An antibody Fv against an AsnC family transcriptional regulator

The starting design was an antibody Fv that sat along a helix and its flanking loops on the target, an AsnC family transcriptional regulator from Paracoccaceae. All structures and binding effects described here are computed estimates that experiments would have to confirm.

Target sequence: MRCVFVQFRCQPGKTYEVADAIYDREVVSELYSTSGDFDLIAKVYIPEGEDVGHFLTKRLFDIPGISRTVTTMTFRAF

Starting design, numbered sequentially along each chain: VH: QVQLVQSGAEVKKPGASVKVSCKAFGYTFTMYIIHWVRQAPGQGLEWVGWINPKNGDSNYAQKFQGRVTMTRDTSISTAYMELSRLRSDDTAVYYCARRAKFLSTLKIWGQGTMVTVSS VL: DIQMTQSPSSVSASVGDRVTIACRASESIGNGLNWYQQRPGKAPQLLIYAASTLLSGVPSRFSGSGSGTDFTLTINSLQPEDFATYYCQQVYTSSWTFGGGTKLEIK

Backbone model:
């Protein structure tokens, strides 16, 4: 199981609607609202053997109201 | 696919009770609050209350206090609404609906259960 | 409980018309107001939340406005599928309340 972090910039007024949709996909372990250039950050578990880009596109990135994302790959948990 | 499937139509006599079920599919049942909303034939929507399936907490509209009980069985992902001391004006379609997680909205609705109260 | 009053109770209109439906709260509810559409024999469907925010996927001809006690739903250029009953709903308090509904009929 691999962990990645995804930051979401949402269209104006859409952050909670996008957050609800992300939660509905049941692929995130943690979801927070954030300040700065992004509105949300998610900790996403990726099953072993899955392509990260394909998984995220299939499971999360089709959600209406997302304007931009940044995915941070991780290597090791401490 | 996320959906709510309700029990079939009921015909009851005044003074009886009815228990309507709402089975959740396609999501983790305990993560979302379930609301109940009714609609008498040809009439508007009326909020009945909600239940939190995680802990069983509930909140009822004042009109229904003392006559409605909302319960759930997490082992079969099913919410229940029981209405007692039925009257003819309780004749309605009863809907369950899932509240969104972060918005106070009802986007996912069951198909409705017709409850007819007649002598 | 907060009472929600909708007007008119029904309206007849033609395809292409602009229709405005009003909803008034008995006390201030901020922007805690949703709009639902209900077609005959179907469960309600959410259109607008937070008074004016259009749910993703809902046609842009729908719009909502207002805050406090006075709210409106506007449908610009009615389509055949818009003939339905419309409900406002306050979600400001812990005891939710629907308006009485406005039935929109084809002329």
């Amino acid at each position: 199981m691999r962990c990645v972090f995804v930051q979401f910039r949402c269209q104006p007024g859409k952050t909670y609607e996008v957050a609800d949709a992300i939660y509905d996909r049941e692929v995130v372990s943690e979801l927070y609202s954030t300040s700065g250039d992004f509105d949300l950050i998610a900790k996403v578990y990726i099953p072993e053997g899955e392509d990260v880009g394909h998984f995220l596109t299939k499971r999360l990135f089709d959600i209406p109201g997302i304007s931009r994302t940044v995915t941070t790959m991780t290597f090791r948990a401490f | 696919q996320v959906q709510l499937v309700q029990s079939g139509a009921e015909v009851k006599k005044p003074g009886a009770s009815v228990k309507v079920s709402c089975k959740a599919f396609g999501y983790t049942f305990t993560m979302y609050i379930i609301h109940w909303v009714r609609q008498a034939p040809g009439q508007g929507l009326e909020w009945v209350g909600w239940i939190n399936p995680k802990n069983g907490d509930s909140n009822y509209a004042q009109k229904f206090q003392g006559r409605v009980t909302m319960t759930r069985d997490t082992s079969i992902s099913t919410a229940y609404m029981e209405l007692s001391r039925l009257r003819s004006d309780d004749t309605a379609v009863y809907y369950c609906a899932r509240r969104a997680k972060f918005l106070s909205t009802l986007k996912i609705w069951g198909q409705g259960t017709m409850v007819t109260v007649s002598s | 409980d907060i009472q929600m009053t909708q007007s008119p109770s029904s309206v007849s209109a033609s395809v292409g018309d602009r229709v405005t439906i009003a909803c008034r709260a008995s006390e201030s509810i901020g922007n805690g107001l949703n709009w639902y559409q209900q077609r005959p024999g179907k469960a309600p469907q959410l259109l607008i939340y937070a008074a004016s925010t259009l749910l993703s996927g809902v046609p842009s001809r729908f719009s909502g406005s207002g805050s406090g006690t006075d709210f409106t739903l506007t449908i610009n250029s009615l389509q055949p599928e818009d003939f339905a009953t419309y409900y406002c709903q306050q979600v400001y308090t812990s005891s939710w309340t629907f308006g009485g509904g406005t039935k929109l009929e084809i002329k």

The target presented a row of acidic residues. Its Asp20 accepted hydrogen bonds from the backbone of heavy-chain Lys101, Phe102 and Leu103 in CDR-H3, while Asp24 paired with heavy-chain Arg98 and Tyr32. At one end, target Glu26 bonded to heavy-chain Thr28. At the other, target Glu17 met light-chain Tyr49 and CDR-L2. Each mutant was built from and compared with the best design so far, called the template.

The heavy-chain Tyr27→His + Ala100→Lys + Phe102→Arg mutant lost much predicted binding strength against the template. It could not be placed reliably on the target. Phe102 had rested against target Ala19, Asp20 and Tyr23, and a charged arginine may suit that surface poorly, although the three swaps were not separated.

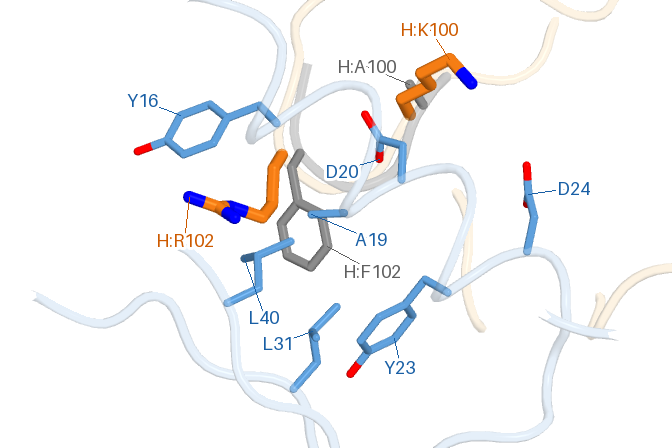
Heavy-chain Phe102→Arg + Ala100→Lys is overlaid on the template's pose near target Asp20 and Tyr23, with old side chains gray, new ones orange and target residues blue. Only one of the repeated predictions is pictured each time, with dashes for its possible hydrogen bonds; the description keeps to bonds found in a majority of the models.

Next came heavy-chain Tyr27→Arg + Thr28→Arg + light-chain Tyr49→Met, and predicted affinity worsened sharply. No dependable pose emerged. The swaps removed the hydroxyls of Thr28 and Tyr49, residues that had hydrogen-bonded to target Glu26 and Glu17 respectively. Extra positive charge was apparently no substitute.

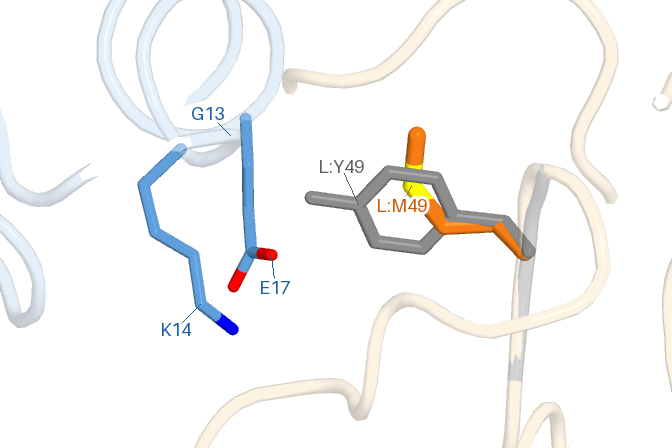
Light-chain Tyr49→Met is overlaid on the template's pose beside target Gly13, Lys14 and Glu17.

For heavy-chain Ala100→Asn + light-chain Ser56→Ile, the computed verdict was improved binding. Asn100 packed against target Asp20, which alanine had only grazed. Ile56, in CDR-L2, traded serine's side-chain hydrogen bonds to target Lys14 and Glu17 for packing against both, while keeping the backbone bond to Glu17 and the contact with Pro64. Charged residues have hydrocarbon stems that a nonpolar neighbor can cover. This mutant became the template.

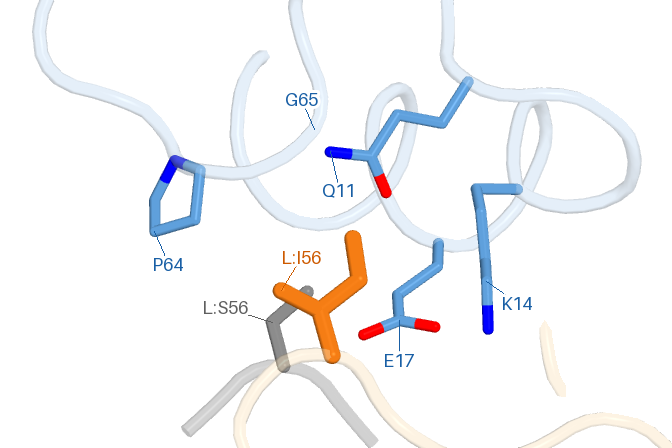
Light-chain Ser56→Ile is shown with target Lys14, Glu17 and Pro64.

The modelled binding of heavy-chain Met31→Arg + Lys54→Leu was stronger than the template's. Arg31, in CDR-H1, still lay against target Tyr23 and now reached Glu26, forming a salt bridge. Neighboring Tyr32 gained packing against target Asp24. Position 54, in CDR-H2, made no lasting contact before or after, so arginine was the likelier contributor. Both swaps were carried forward.

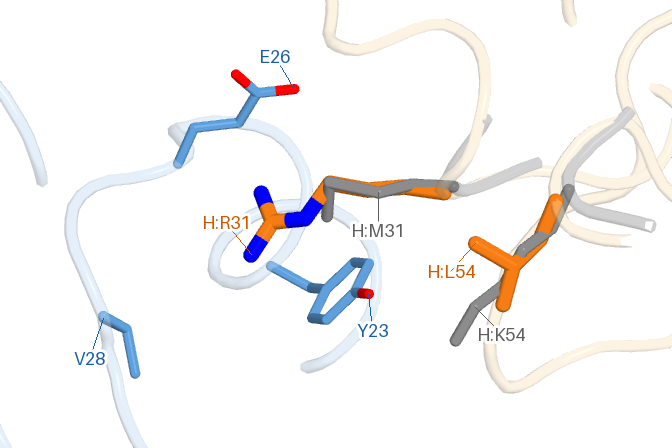
Heavy-chain Met31→Arg + Lys54→Leu is shown with target Tyr23 and Glu26.

With heavy-chain Arg31→Trp + light-chain Ile56→Ser, the predicted interaction lost strength. Tryptophan covered target Tyr23 and Glu26 but could not form the salt bridge, and heavy-chain Tyr32 lost its packing against target Asp24. Serine recovered its hydrogen bonds at the expense of packing. Either swap could have been responsible, and neither was kept.

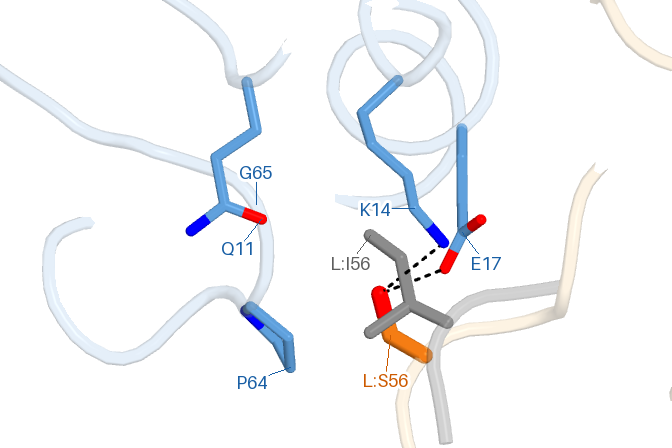
Light-chain Ile56→Ser appears beside target Lys14, Glu17 and Pro64.

Heavy-chain Arg98→Lys + Lys101→His + Phe102→Arg followed, and expected affinity fell steeply. Lysine preserved the charge at position 98 but scarcely reached target Asp24, showing that even a conservative swap may break a salt bridge. His101 lost the backbone bond to target Asp20, and Arg102 retained none of phenylalanine's packing.

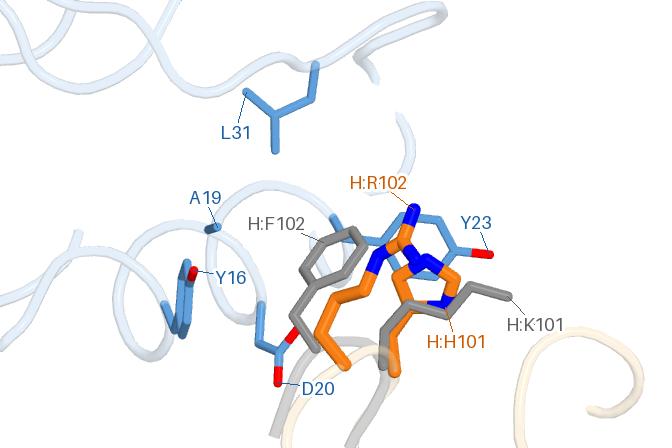
Heavy-chain Phe102→Arg + Lys101→His is shown with target Ala19, Asp20 and Tyr23.

The computed verdict on heavy-chain Thr28→His + Phe102→Leu was weaker binding. His28 kept the hydrogen bonds to target Glu26 and added packing, while leucine touched the same residues as phenylalanine. The visible losses lay nearby: heavy-chain Arg31 and Tyr32 no longer packed against target Tyr23, nor Arg31 against Glu26. Either swap may have disturbed the fit of CDR-H1.

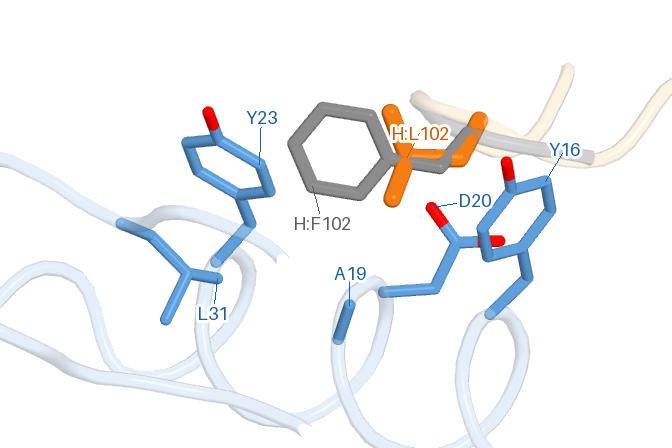
Heavy-chain Phe102→Leu appears beside target Ala19, Asp20 and Tyr23.

Heavy-chain Arg98→Leu + Leu103→Asn + light-chain Leu54→Asp was predicted to bind far more weakly than the template. No reliable complex was obtained. Leucine could not replace the salt bridge to target Asp24, and polar asparagine probably suited the packing site on target Tyr16 and Glu17 poorly. The aspartate also added negative charge opposite a largely acidic surface.

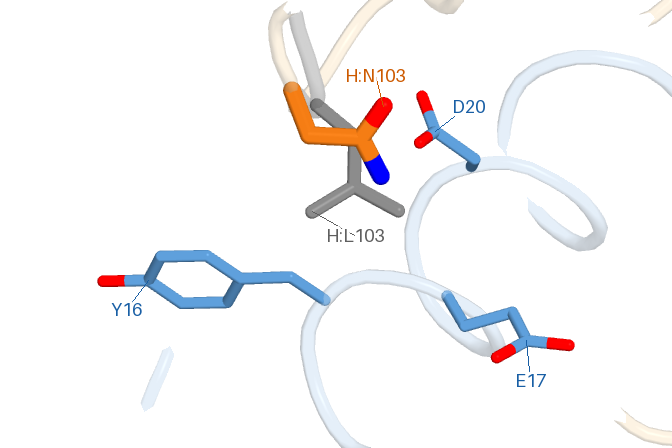
Heavy-chain Leu103→Asn is overlaid on the template's pose near target Tyr16, Glu17 and Asp20.

With heavy-chain Tyr32→His alone, the modelled interaction gained strength. The smaller ring kept the hydrogen bond to target Asp24 and the contact with Tyr23, although it no longer packed against Asp24. Heavy-chain Arg31 gained a hydrogen bond to the backbone of target Tyr23, suggesting that histidine let its neighbor settle better. This mutant became the template.

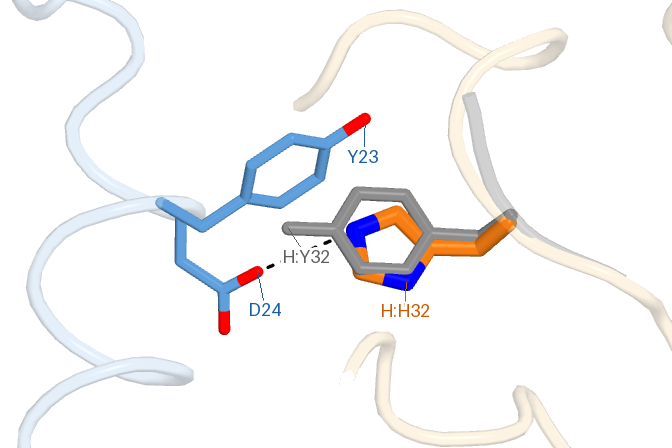
Heavy-chain Tyr32→His is shown with target Tyr23 and Asp24.

Next was heavy-chain Lys107→Arg + light-chain Gly30→Ser + Thr53→Ser, and predicted affinity improved. Arg107, in CDR-H3, came just within reach of target Glu17. Ser30 made no steady contact, and Ser53 brushed target Gly13 and Lys14 as threonine had. These marginal contacts did not explain the gain. All three swaps entered the template.

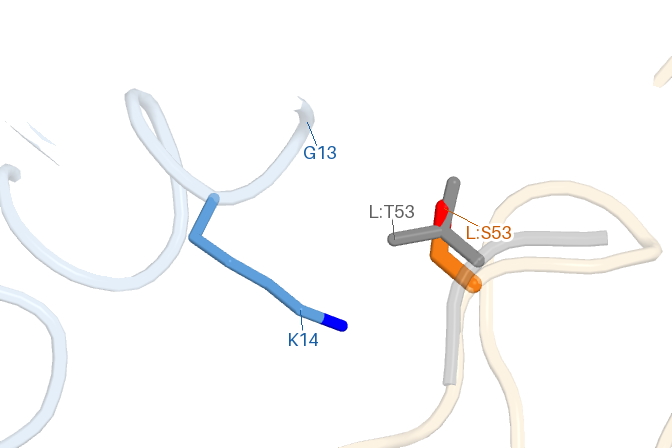
Light-chain Thr53→Ser appears beside target Gly13 and Lys14.

For heavy-chain Arg31→His + Phe102→Tyr + light-chain Leu54→Tyr, the computed verdict was much poorer binding. The mutant's position on the target was uncertain. In the template, Phe102 also touched target Leu31, a nonpolar neighbor that might tolerate tyrosine's hydroxyl badly. Histidine was also unlikely to preserve arginine's salt bridge to target Glu26.

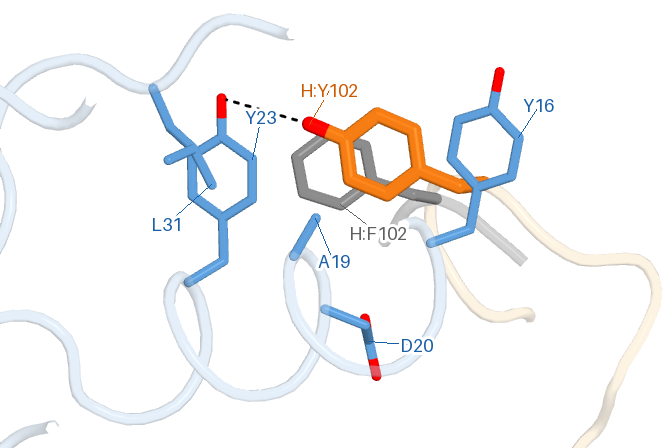
Heavy-chain Phe102→Tyr is shown with target Ala19, Tyr23 and Leu31.

The expected binding of heavy-chain Thr28→His + Lys101→Ile + Leu103→Asn was far weaker than the template's. It yielded no trustworthy pose. Two swaps fell in the stretch whose backbone gripped target Asp20. Branched isoleucine may have distorted that stretch, while asparagine removed the hydrophobic side chain that had lain against target Tyr16.

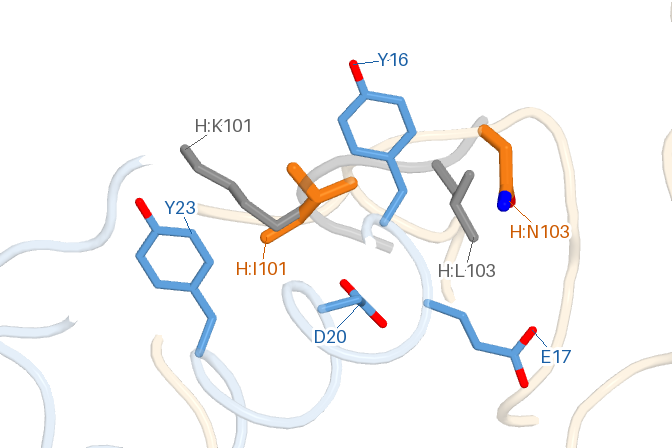
Heavy-chain Lys101→Ile + Leu103→Asn is overlaid on the template's pose near target Tyr16, Asp20 and Tyr23.

Heavy-chain Asn100→Gly cost the predicted interaction much of its strength. The contact with target Asp20 disappeared, the pose shifted, and heavy-chain Arg31 lost its salt bridge to target Glu26 and its backbone bond to Tyr23. Glycine makes a backbone more flexible, so Asn100 probably helped hold CDR-H3 in a shape on which other contacts depended.

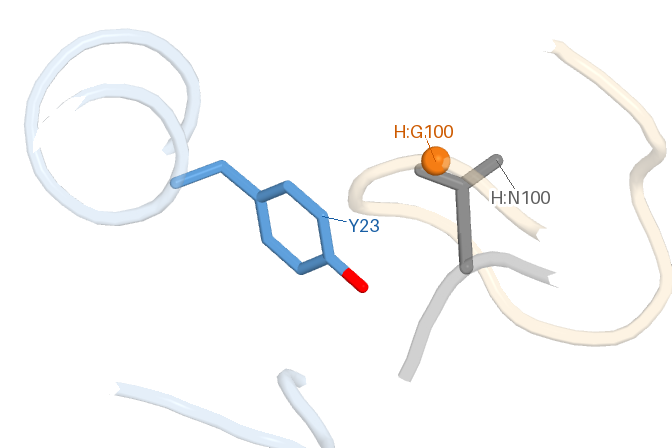
Heavy-chain Asn100→Gly is shown with target Tyr23, the template overlaid on the mutant's pose.

Heavy-chain Arg31→Met + Arg98→Phe was tried next, and computed affinity worsened greatly. Methionine still lay against target Tyr23 and Glu26, while phenylalanine only skimmed Asp24. Both salt bridges were gone, which suggested that nonpolar bulk could not replace charge pairing here.

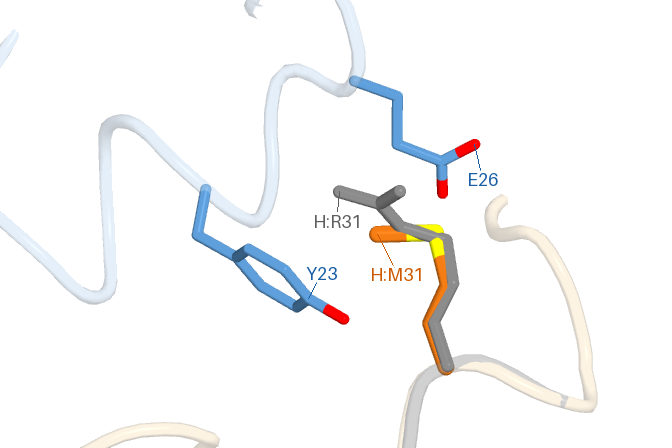
Heavy-chain Arg31→Met appears beside target Tyr23 and Glu26.

The verdict on heavy-chain Asn100→Glu + light-chain Ile56→Ser was a large drop in predicted binding. Glu100 still touched target Asp20 but brought a negative charge close to both Asp20 and Asp24, where repulsion was likely. Serine also gave up isoleucine's packing against target Lys14, Glu17 and Pro64.

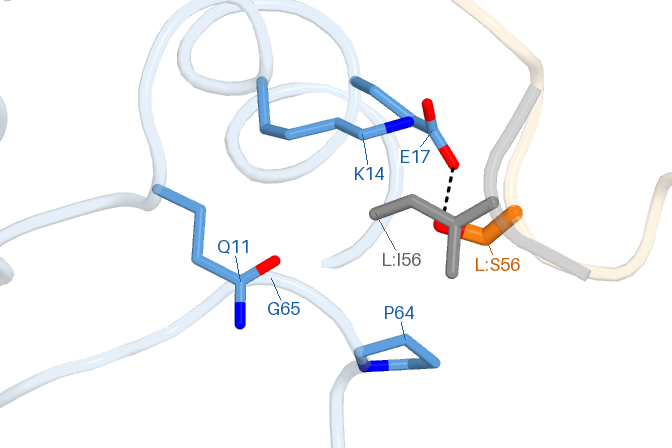
Light-chain Ile56→Ser is shown among target Lys14, Glu17 and Pro64.

With light-chain Ile56→Ser alone, modelled binding was weaker than the template's. A new hydrogen bond to target Glu17 apparently did not repay the lost packing, even though heavy-chain Leu103 gained contact with target Asp20. This isolated the value of Ile56 and implied that Glu100 had deepened the preceding mutant's loss.

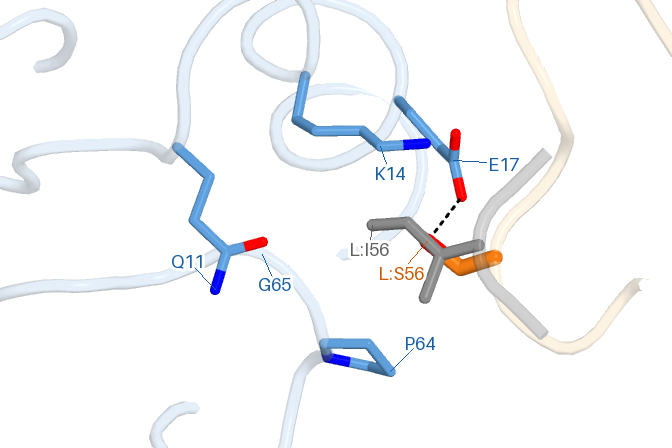
Light-chain Ile56→Ser is drawn with target Gln11, Lys14, Glu17 and Pro64.

The heavy-chain His32→Tyr + light-chain Ile56→Ser mutant lost a great deal of predicted strength against the template. Serine again forfeited packing, while light-chain Tyr49 gained a hydrogen bond to the backbone of target Gly13. The loss exceeded that from serine alone, again favoring histidine at heavy-chain position 32. Both rings touched target Tyr23 and bonded to Asp24, so their contacts did not explain the difference.

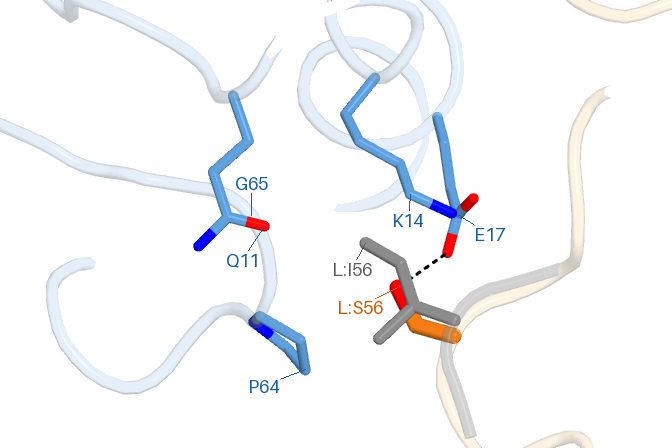
Light-chain Ile56→Ser appears near target Lys14, Glu17, Pro64 and Gly65.

The best design carried heavy-chain Met31→Arg + Tyr32→His + Lys54→Leu + Ala100→Asn + Lys107→Arg and light-chain Gly30→Ser + Thr53→Ser + Ser56→Ile. It was predicted to bind far better than the starting design, and its interface was modelled with confidence.

Final design: VH: QVQLVQSGAEVKKPGASVKVSCKAFGYTFTRHIIHWVRQAPGQGLEWVGWINPLNGDSNYAQKFQGRVTMTRDTSISTAYMELSRLRSDDTAVYYCARRNKFLSTLRIWGQGTMVTVSS VL: DIQMTQSPSSVSASVGDRVTIACRASESISNGLNWYQQRPGKAPQLLIYAASSLLIGVPSRFSGSGSGTDFTLTINSLQPEDFATYYCQQVYTSSWTFGGGTKLEIK

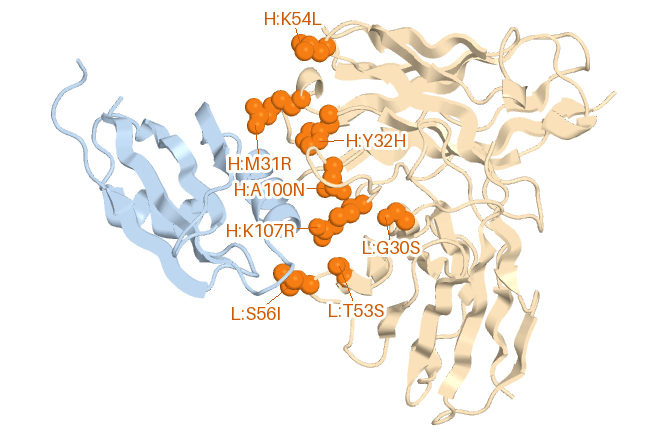
The final complex is shown with the target pale blue, the binder pale orange and the side chains that differ from the start as orange spheres.

Overall, the predictions favored a well-placed partner for each acid in the target's row: heavy-chain Thr28 and Arg31 for Glu26, heavy-chain His32 and Arg98 for Asp24, heavy-chain Asn100 and the backbone of positions 101 to 103 for Asp20, and light-chain Tyr49 for Glu17. Around these they favored nonpolar packing from heavy-chain Phe102 and Leu103 and light-chain Ile56. Single swaps supported His32, Asn100 and Ile56, whereas the other preferences were inferred from combined swaps and contacts. The predictions disfavored glycine or an acid at heavy-chain position 100, polar replacements at the packing positions, and loss of either bridging arginine. Positive charge appeared most useful where it reached a carboxylate without sacrificing an existing contact.